Interviewer: The target is a Nudix hydrolase domain-containing protein from Bacteria candidate phyla.

Target sequence: MEHLLTIEEEDVDPGAKPVDPTGFGTREAARAIVLNKKGEVFLLNVSKCGYHKLPGGGVDEGEDISRALERELREEIGCQAEVTGEVGTIIEYRDQRRLKQTSYCYLAKQVGSEQTNALTEEEISEGFELVMAKNIAEAVNILEQDSPNNYEGRFIRLRDLHFLRTVQSSL

Starting nanobody, numbered sequentially: QVQLQESGGGLVQAGGSLRLSCAASGSISSNYGMGWYRQAPGKQREFVAISNHGSINLAGSVKGRFTISRDNAKNTVYLQMNSLEPEDTAVYYCNVYSDPADYWGQGTQVTVSA

Modelled complex:
Amino acid sequence: MEHLLTIEEEDVDPGAKPVDPTGFGTREAARAIVLNKKGEVFLLNVSKCGYHKLPGGGVDEGEDISRALERELREEIGCQAEVTGEVGTIIEYRDQRRLKQTSYCYLAKQVGSEQTNALTEEEISEGFELVMAKNIAEAVNILEQDSPNNYEGRFIRLRDLHFLRTVQSSL
Amino acid sequence: QVQLQESGGGLVQAGGSLRLSCAASGSISSNYGMGWYRQAPGKQREFVAISNHGSINLAGSVKGRFTISRDNAKNTVYLQMNSLEPEDTAVYYCNVYSDPADYWGQGTQVTVSA
Repeated sequence: MEHLLTIEEEDVDPGAKPVDPTGFGTREAARAIVLNKKGEVFLLNVSKCGYHKLPGGGVDEGEDISRALERELREEIGCQAEVTGEVGTIIEYRDQRRLKQTSYCYLAKQVGSEQTNALTEEEISEGFELVMAKNIAEAVNILEQDSPNNYEGRFIRLRDLHFLRTVQSSL
Repeated sequence: QVQLQESGGGLVQAGGSLRLSCAASGSISSNYGMGWYRQAPGKQREFVAISNHGSINLAGSVKGRFTISRDNAKNTVYLQMNSLEPEDTAVYYCNVYSDPADYWGQGTQVTVSA
């Protein structure tokens, strides 16, 4: 899968002093740009933090990326999806967390009918809600207008905006 | 909602030890990052120690003197502070994060007298 971007602390906080990433914790995550039959894009509004994100999340211990993606989509957007392509990878160095995260992003289509999602307690507490963008261009505009109020949100906005723009530029 | 409560702060002489604890209310998974930050008067909050994803990281200024541990069954993180110096005087804040959630405690005062 093609590496698209590395996001560092100074990309979200100009003037941040770099931290040596040796010994950082590592996390892998699976994400998707999921389209329904109308070409609408599934987004999650993290309403308490002022931003939207692509569905997806961390790969659990003993879980492969495809299984993690399937689990996260069922939990967050309440549907199954068929992977139709690869978008790429983005690496984040979140220095405040001493974390290196690699996100693997896929292009996918909704399969079957929508079902009730099963948000985690953390997602409920952050005010997650499902939002449908009319197309990739609207999804890009939504994230461009976001103003995250937290550290992770500033990374997530840059990351997911880049994934969406990568797909947009290939249309 | 996750609420954090720090305890174990206090006044100690240089060279002494303290153990901070932070209990999280609510259900959090072992995949949460849990850590400690501190803020001295007139200074910005700075990183002290974190436990995330099987890794432990400490700020260079406390490496060899402080250790971090966690008990996931109790949703509790500990900071063992040995060989304390006056420069360690600060309010110590517990932090628990899970993408995208970010939770902070109210802080516990640590004062190290010369």

Designer: All structures and outcomes here are computed, and none is confirmed by experiment.

Interviewer: The first design pairs S29L in CDR1 with D99I in CDR3. S29 grazes target E122, while D99 forms salt bridges with target R27 and R94. What happens?

Designer: It ranks far worse than the start, with no reliable binding pose. Isoleucine cannot pair with arginines, a likely cost, though S29L may contribute.

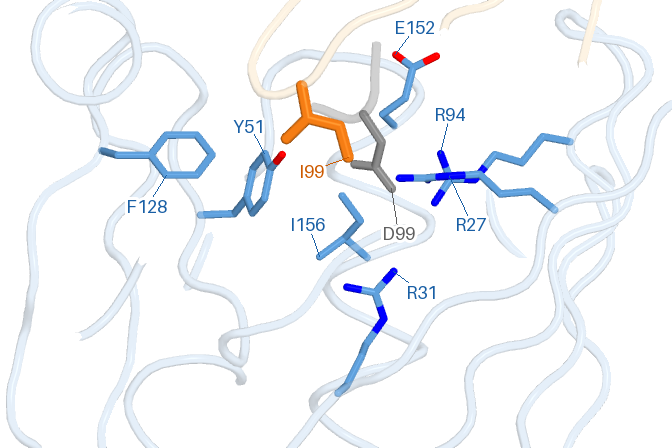
D99I near target R27 and R94, with old side chains gray, new ones orange and target residues blue. In every panel, a dashed line is a polar contact in that particular model; the discussion ignores those that don't recur across predictions.

Interviewer: What about S55L and N57P in CDR2? S55 brushes target G23 to G25; N57 hydrogen-bonds to the target's G23 backbone and rests against its R98.

Designer: Predicted affinity is far lower, and the placement is uncertain. Proline cannot donate a hydrogen bond and may distort the loop, while leucine may crowd it.

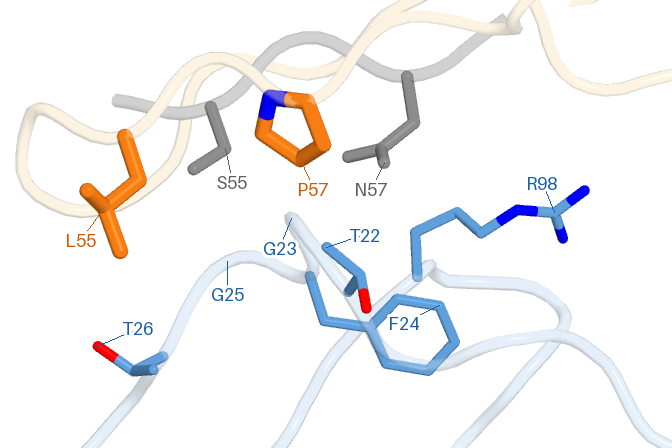
N57P and S55L beside target G23, F24, G25 and R98.

Interviewer: Next come S29T and A101G. S29 and A101 only skim target E122 and E126, respectively.

Designer: This ranks better and becomes the best design so far. Binder T29 and S98 now hydrogen-bond to target E122, while G101 remains peripheral. Engaging that glutamate may outweigh D99's lost bridge to target R94, though neither mutation is tested alone.

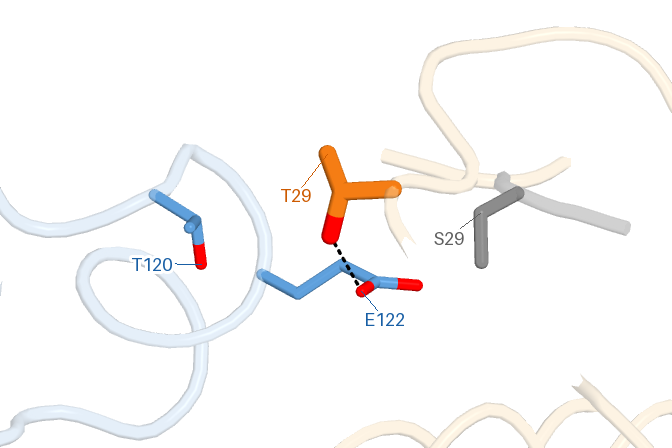
S29T near target T120 and E122.

Interviewer: From there, what about T29S with S55I? T29 holds that hydrogen bond, and S55 lightly contacts target G23 to G25.

Designer: It underperforms badly in silico. I55 settles against target G25, but S29 loses the bond to E122. That loss, or extra bulk beside the target backbone, could be responsible.

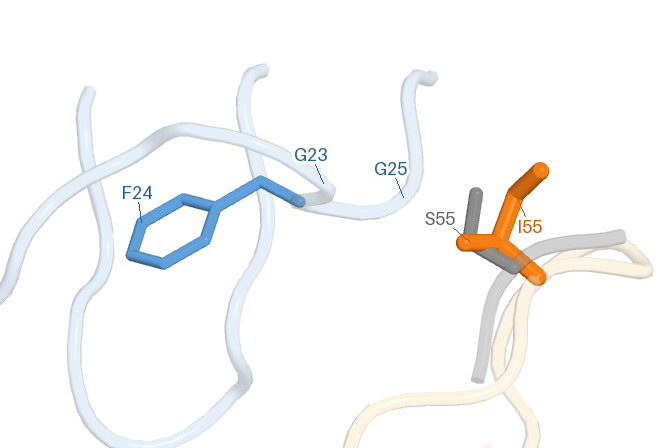
S55I beside target G23, F24 and G25.

Interviewer: And N57L with G101Y? N57 bonds to the target's G23 backbone, while G101 hardly reaches its E126.

Designer: These are expected to reduce affinity sharply. L57 packs against target G23, F24 and R98, and Y101 against V46, C49, E126 and F128. Yet N57's hydrogen bond disappears, as does S98's to target E122. The added packing apparently cannot replace those polar contacts.

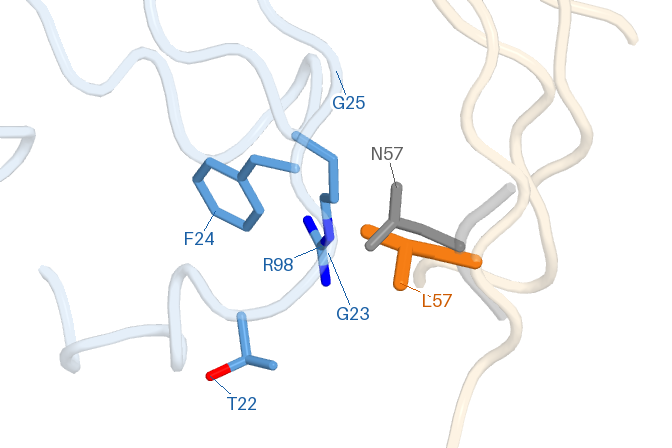
N57L near target G23, F24 and R98.

Interviewer: Consider Y97W and D102I in CDR3. Y97 hydrogen-bonds to target R94 and lies against R97 and E152. D102 bridges to target R97, close to the like-charged E152.

Designer: The pair ranks far worse, without a dependable pose. Tryptophan may be too large here, and isoleucine gives up the salt bridge.

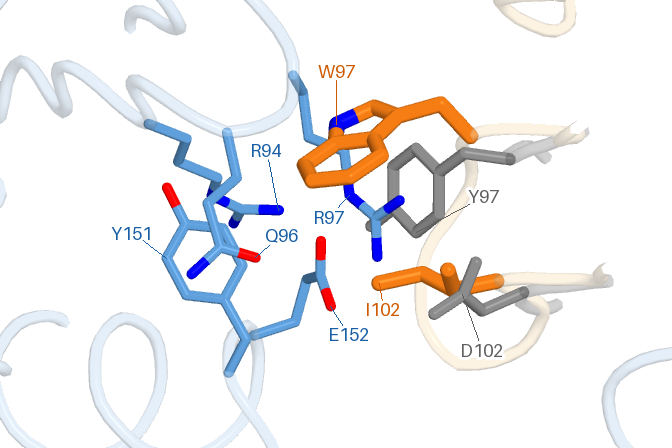
Y97W and D102I, overlaid on the earlier pose, near target R94, R97 and E152.

Interviewer: How about T29H and P100L? T29 bonds to target E122, and P100 sits against target E122, E123, E126 and F128.

Designer: Predicted affinity is lower. H29 merely brushes target T120, and L100 keeps proline's contacts except E126. Binder D99 regains its bridge to target R94, but Y97 loses its bond there. Losing T29's hydrogen bond is one plausible cost.

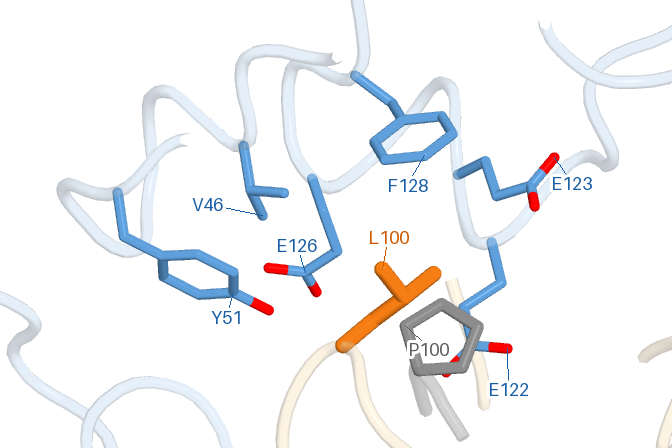
P100L among target E122, E123, E126 and F128.

Interviewer: Now H53Y and N57D in CDR2. H53 packs against target T26 and R27, and N57 contacts target G23 and R98.

Designer: This design underperforms in silico. Y53 lies against target R27 and L99, and D57 forms a salt bridge with target R98 but loses the G23 bond. Like proline and leucine, charged aspartate has no side-chain donor, which may explain the preference for asparagine.

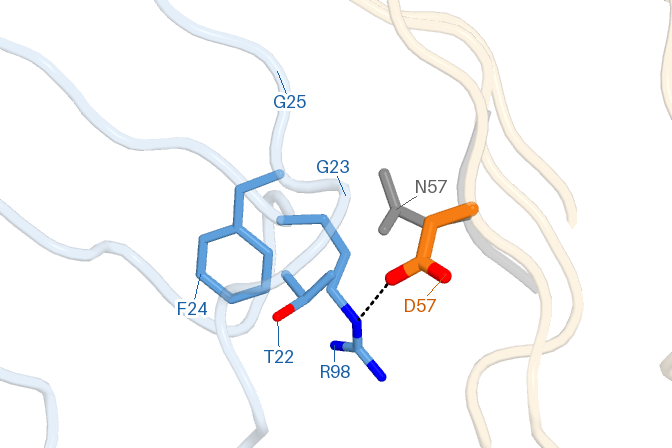
N57D near target G23 and R98.

Interviewer: What of N95E with D102S? Both old residues engage target R97, N95 by a hydrogen bond and D102 by a salt bridge.

Designer: It ranks worse. E95 takes over the bridge, while S102 scarcely touches the target. Binder Y97 also loses its contacts with target R94 and E152, so relocating the charge may unsettle CDR3.

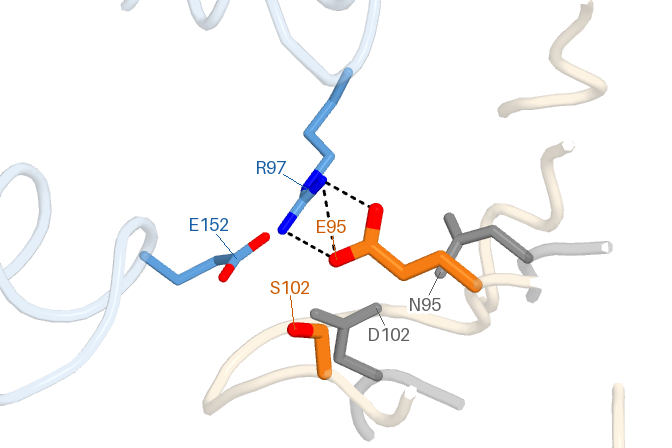
D102S and N95E near target R97 and E152.

Interviewer: Suppose N95E comes with Y97W instead. N95 bonds to target R97, and Y97 contacts target R94, R97 and E152.

Designer: Predicted affinity is much lower. The pose shifts: E95 bridges to target R97 and W97 packs against it, but binder S98 and P100 let go of target E122. Both tryptophan designs fare very poorly, suggesting the ring is oversized.

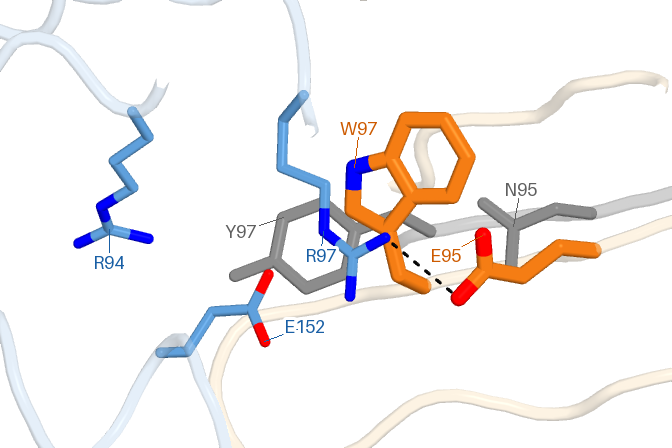
Y97W and N95E near target R94, R97 and E152.

Interviewer: Then there are N31D in CDR1 and Y97F. N31 grazes target V59, while Y97 bonds to target R94 and packs against R97 and E152.

Designer: This outperforms the best design so far in silico and replaces it. D31 gains a salt bridge with target R27, F97 stays against target R97, and D99 recovers its bridge to target R94. Removing the hydroxyl may free that arginine for D99, although N31D could also explain the gain.

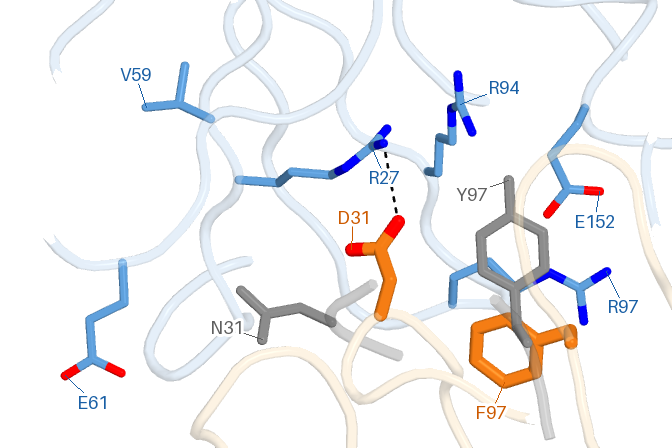
Y97F and N31D near target R27, V59, R94 and R97.

Interviewer: On that background, what do F97E and P100L do? F97 rests on target R97, and P100 on target E126 and F128.

Designer: They are expected to reduce affinity greatly. E97 bridges to target R94 and still touches R97, but sits near the negatively charged E152. L100 again loses target E126. Charge repulsion and the missing ring may both matter.

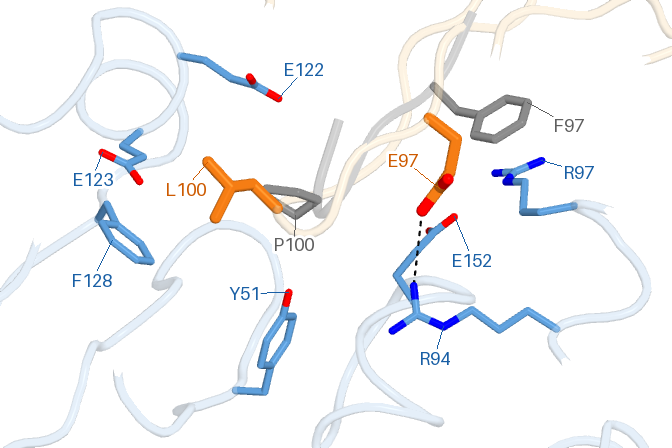
P100L and F97E near target R94, R97, F128 and E152.

Interviewer: What about S98R and P100T? S98 hydrogen-bonds to target E122, and P100 lies against target E126 and F128.

Designer: Predicted affinity is higher, making this the best design so far. Binder R98 forms a salt bridge with target E122. T100 keeps proline's packing, adds target C49 and hydrogen-bonds to E126. Both seem suited to this acidic helix, and the gain comes despite D31 losing its bridge to target R27.

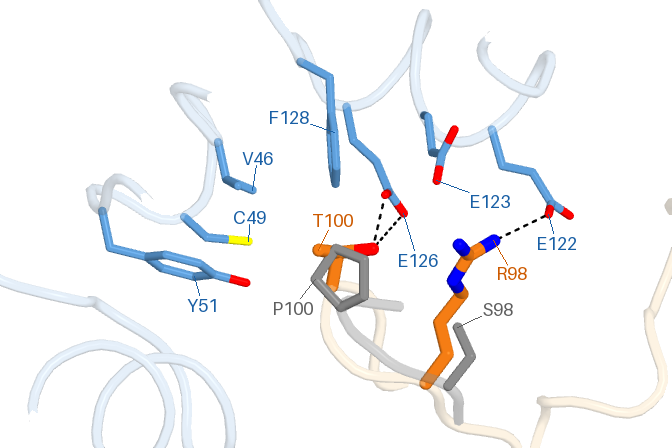
P100T and S98R near target C49, E122, E126 and F128.

Interviewer: Next are R98Q and D99G. Binder R98 bridges to target E122. D99 bridges to target R27 and R94, bonds through backbone to N150, and packs against E152 and I156.

Designer: That ranks worse. Neither new residue keeps a stable contact, and binder Y32 loses a hydrogen bond to target E122. Removing both charges probably loosens the loop's hold.

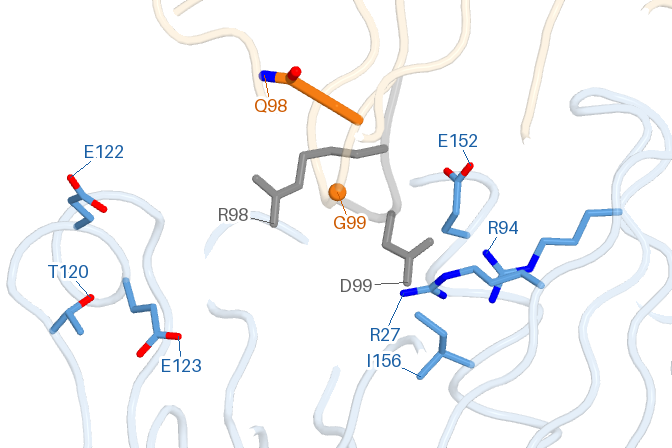
D99G and R98Q near target R27, R94 and E122.

Interviewer: And Y32I in CDR1 with F97K? Y32 bonds to and packs against target E122, while F97 lies on target R97.

Designer: It underperforms by a wide margin in silico, and no convincing pose emerges. Isoleucine lacks tyrosine's hydroxyl, and lysine would bring positive charge beside the target's arginines; either could hurt.

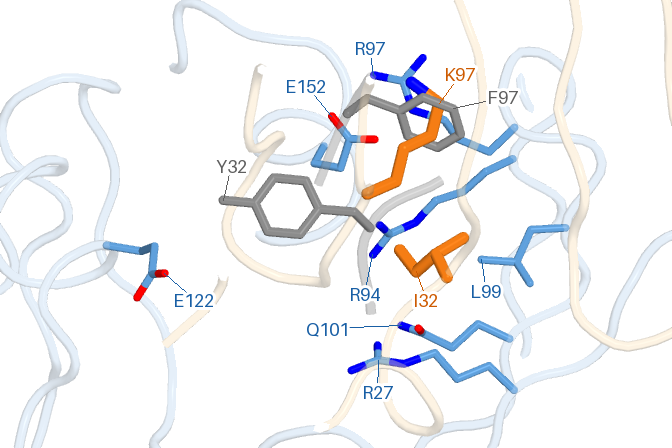
F97K and Y32I near target R94, R97 and E122.

Interviewer: How do F97L and Y103L fare? F97 contacts target R97, whereas Y103 only skirts target E126.

Designer: Predicted affinity is far lower, with no trustworthy placement. Leucine may not reproduce a flat ring's packing against arginine. Y103's faint contact explains little, though it could support the loop.

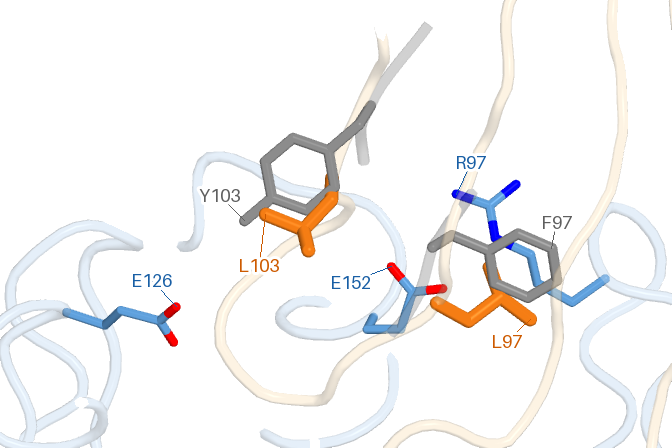
F97L and Y103L near target R97, E126 and E152.

Interviewer: What about I50R in CDR2 with D99V? I50 packs against target R97 and R98, and D99 pairs with target R27 and R94.

Designer: The design ranks far worse, and its pose is unresolved. R50 would face like charges, while valine, like isoleucine and glycine, cannot preserve D99's salt bridges. Both are plausible causes.

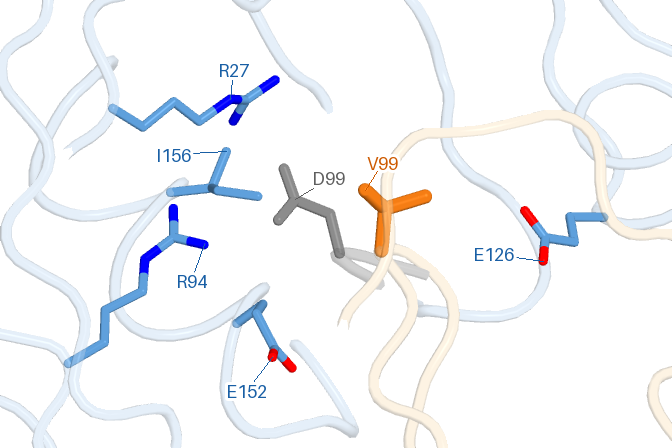
D99V, overlaid on the earlier pose, near target R27, R94, E152 and I156.

Interviewer: Which design is best overall?

Designer: The one carrying S29T, N31D, Y97F, S98R, P100T and A101G. It ranks far better than the start, with a confidently predicted interface.

Its sequence: QVQLQESGGGLVQAGGSLRLSCAASGSITSDYGMGWYRQAPGKQREFVAISNHGSINLAGSVKGRFTISRDNAKNTVYLQMNSLEPEDTAVYYCNVFRDTGDYWGQGTQVTVSA

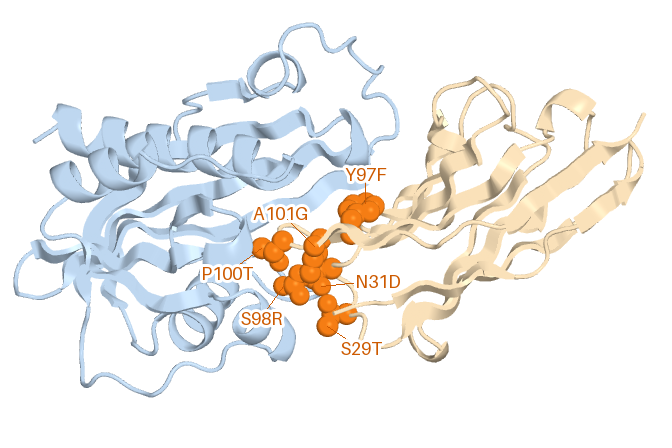
The final complex, with the target pale blue, the binder pale orange and side chains that differ from the start as orange spheres.

Interviewer: So what does this target want from a binder?

Designer: The predictions favor complementary charges on CDR3: D99 for target R27 and R94, D102 for target R97, and arginine at binder position 98 for target E122. They also favor Y32 bonding to that glutamate, and a small polar T100 bonding to target E126 while packing against C49 and F128.

Target R97 and R98 take hydrophobic packing from binder F47, I50 and F97, with phenylalanine or tyrosine preferred at binder position 97. Binder Y37, N52, S55 and N57 supply hydrogen bonds to the target's backbone.

The predictions argue against stripping D99's charge, replacing N57, placing bulky hydrophobic residues at binder position 55, or putting tryptophan, leucine or a charge at binder position 97. Because the mutations come in pairs, each single-position preference remains an inference.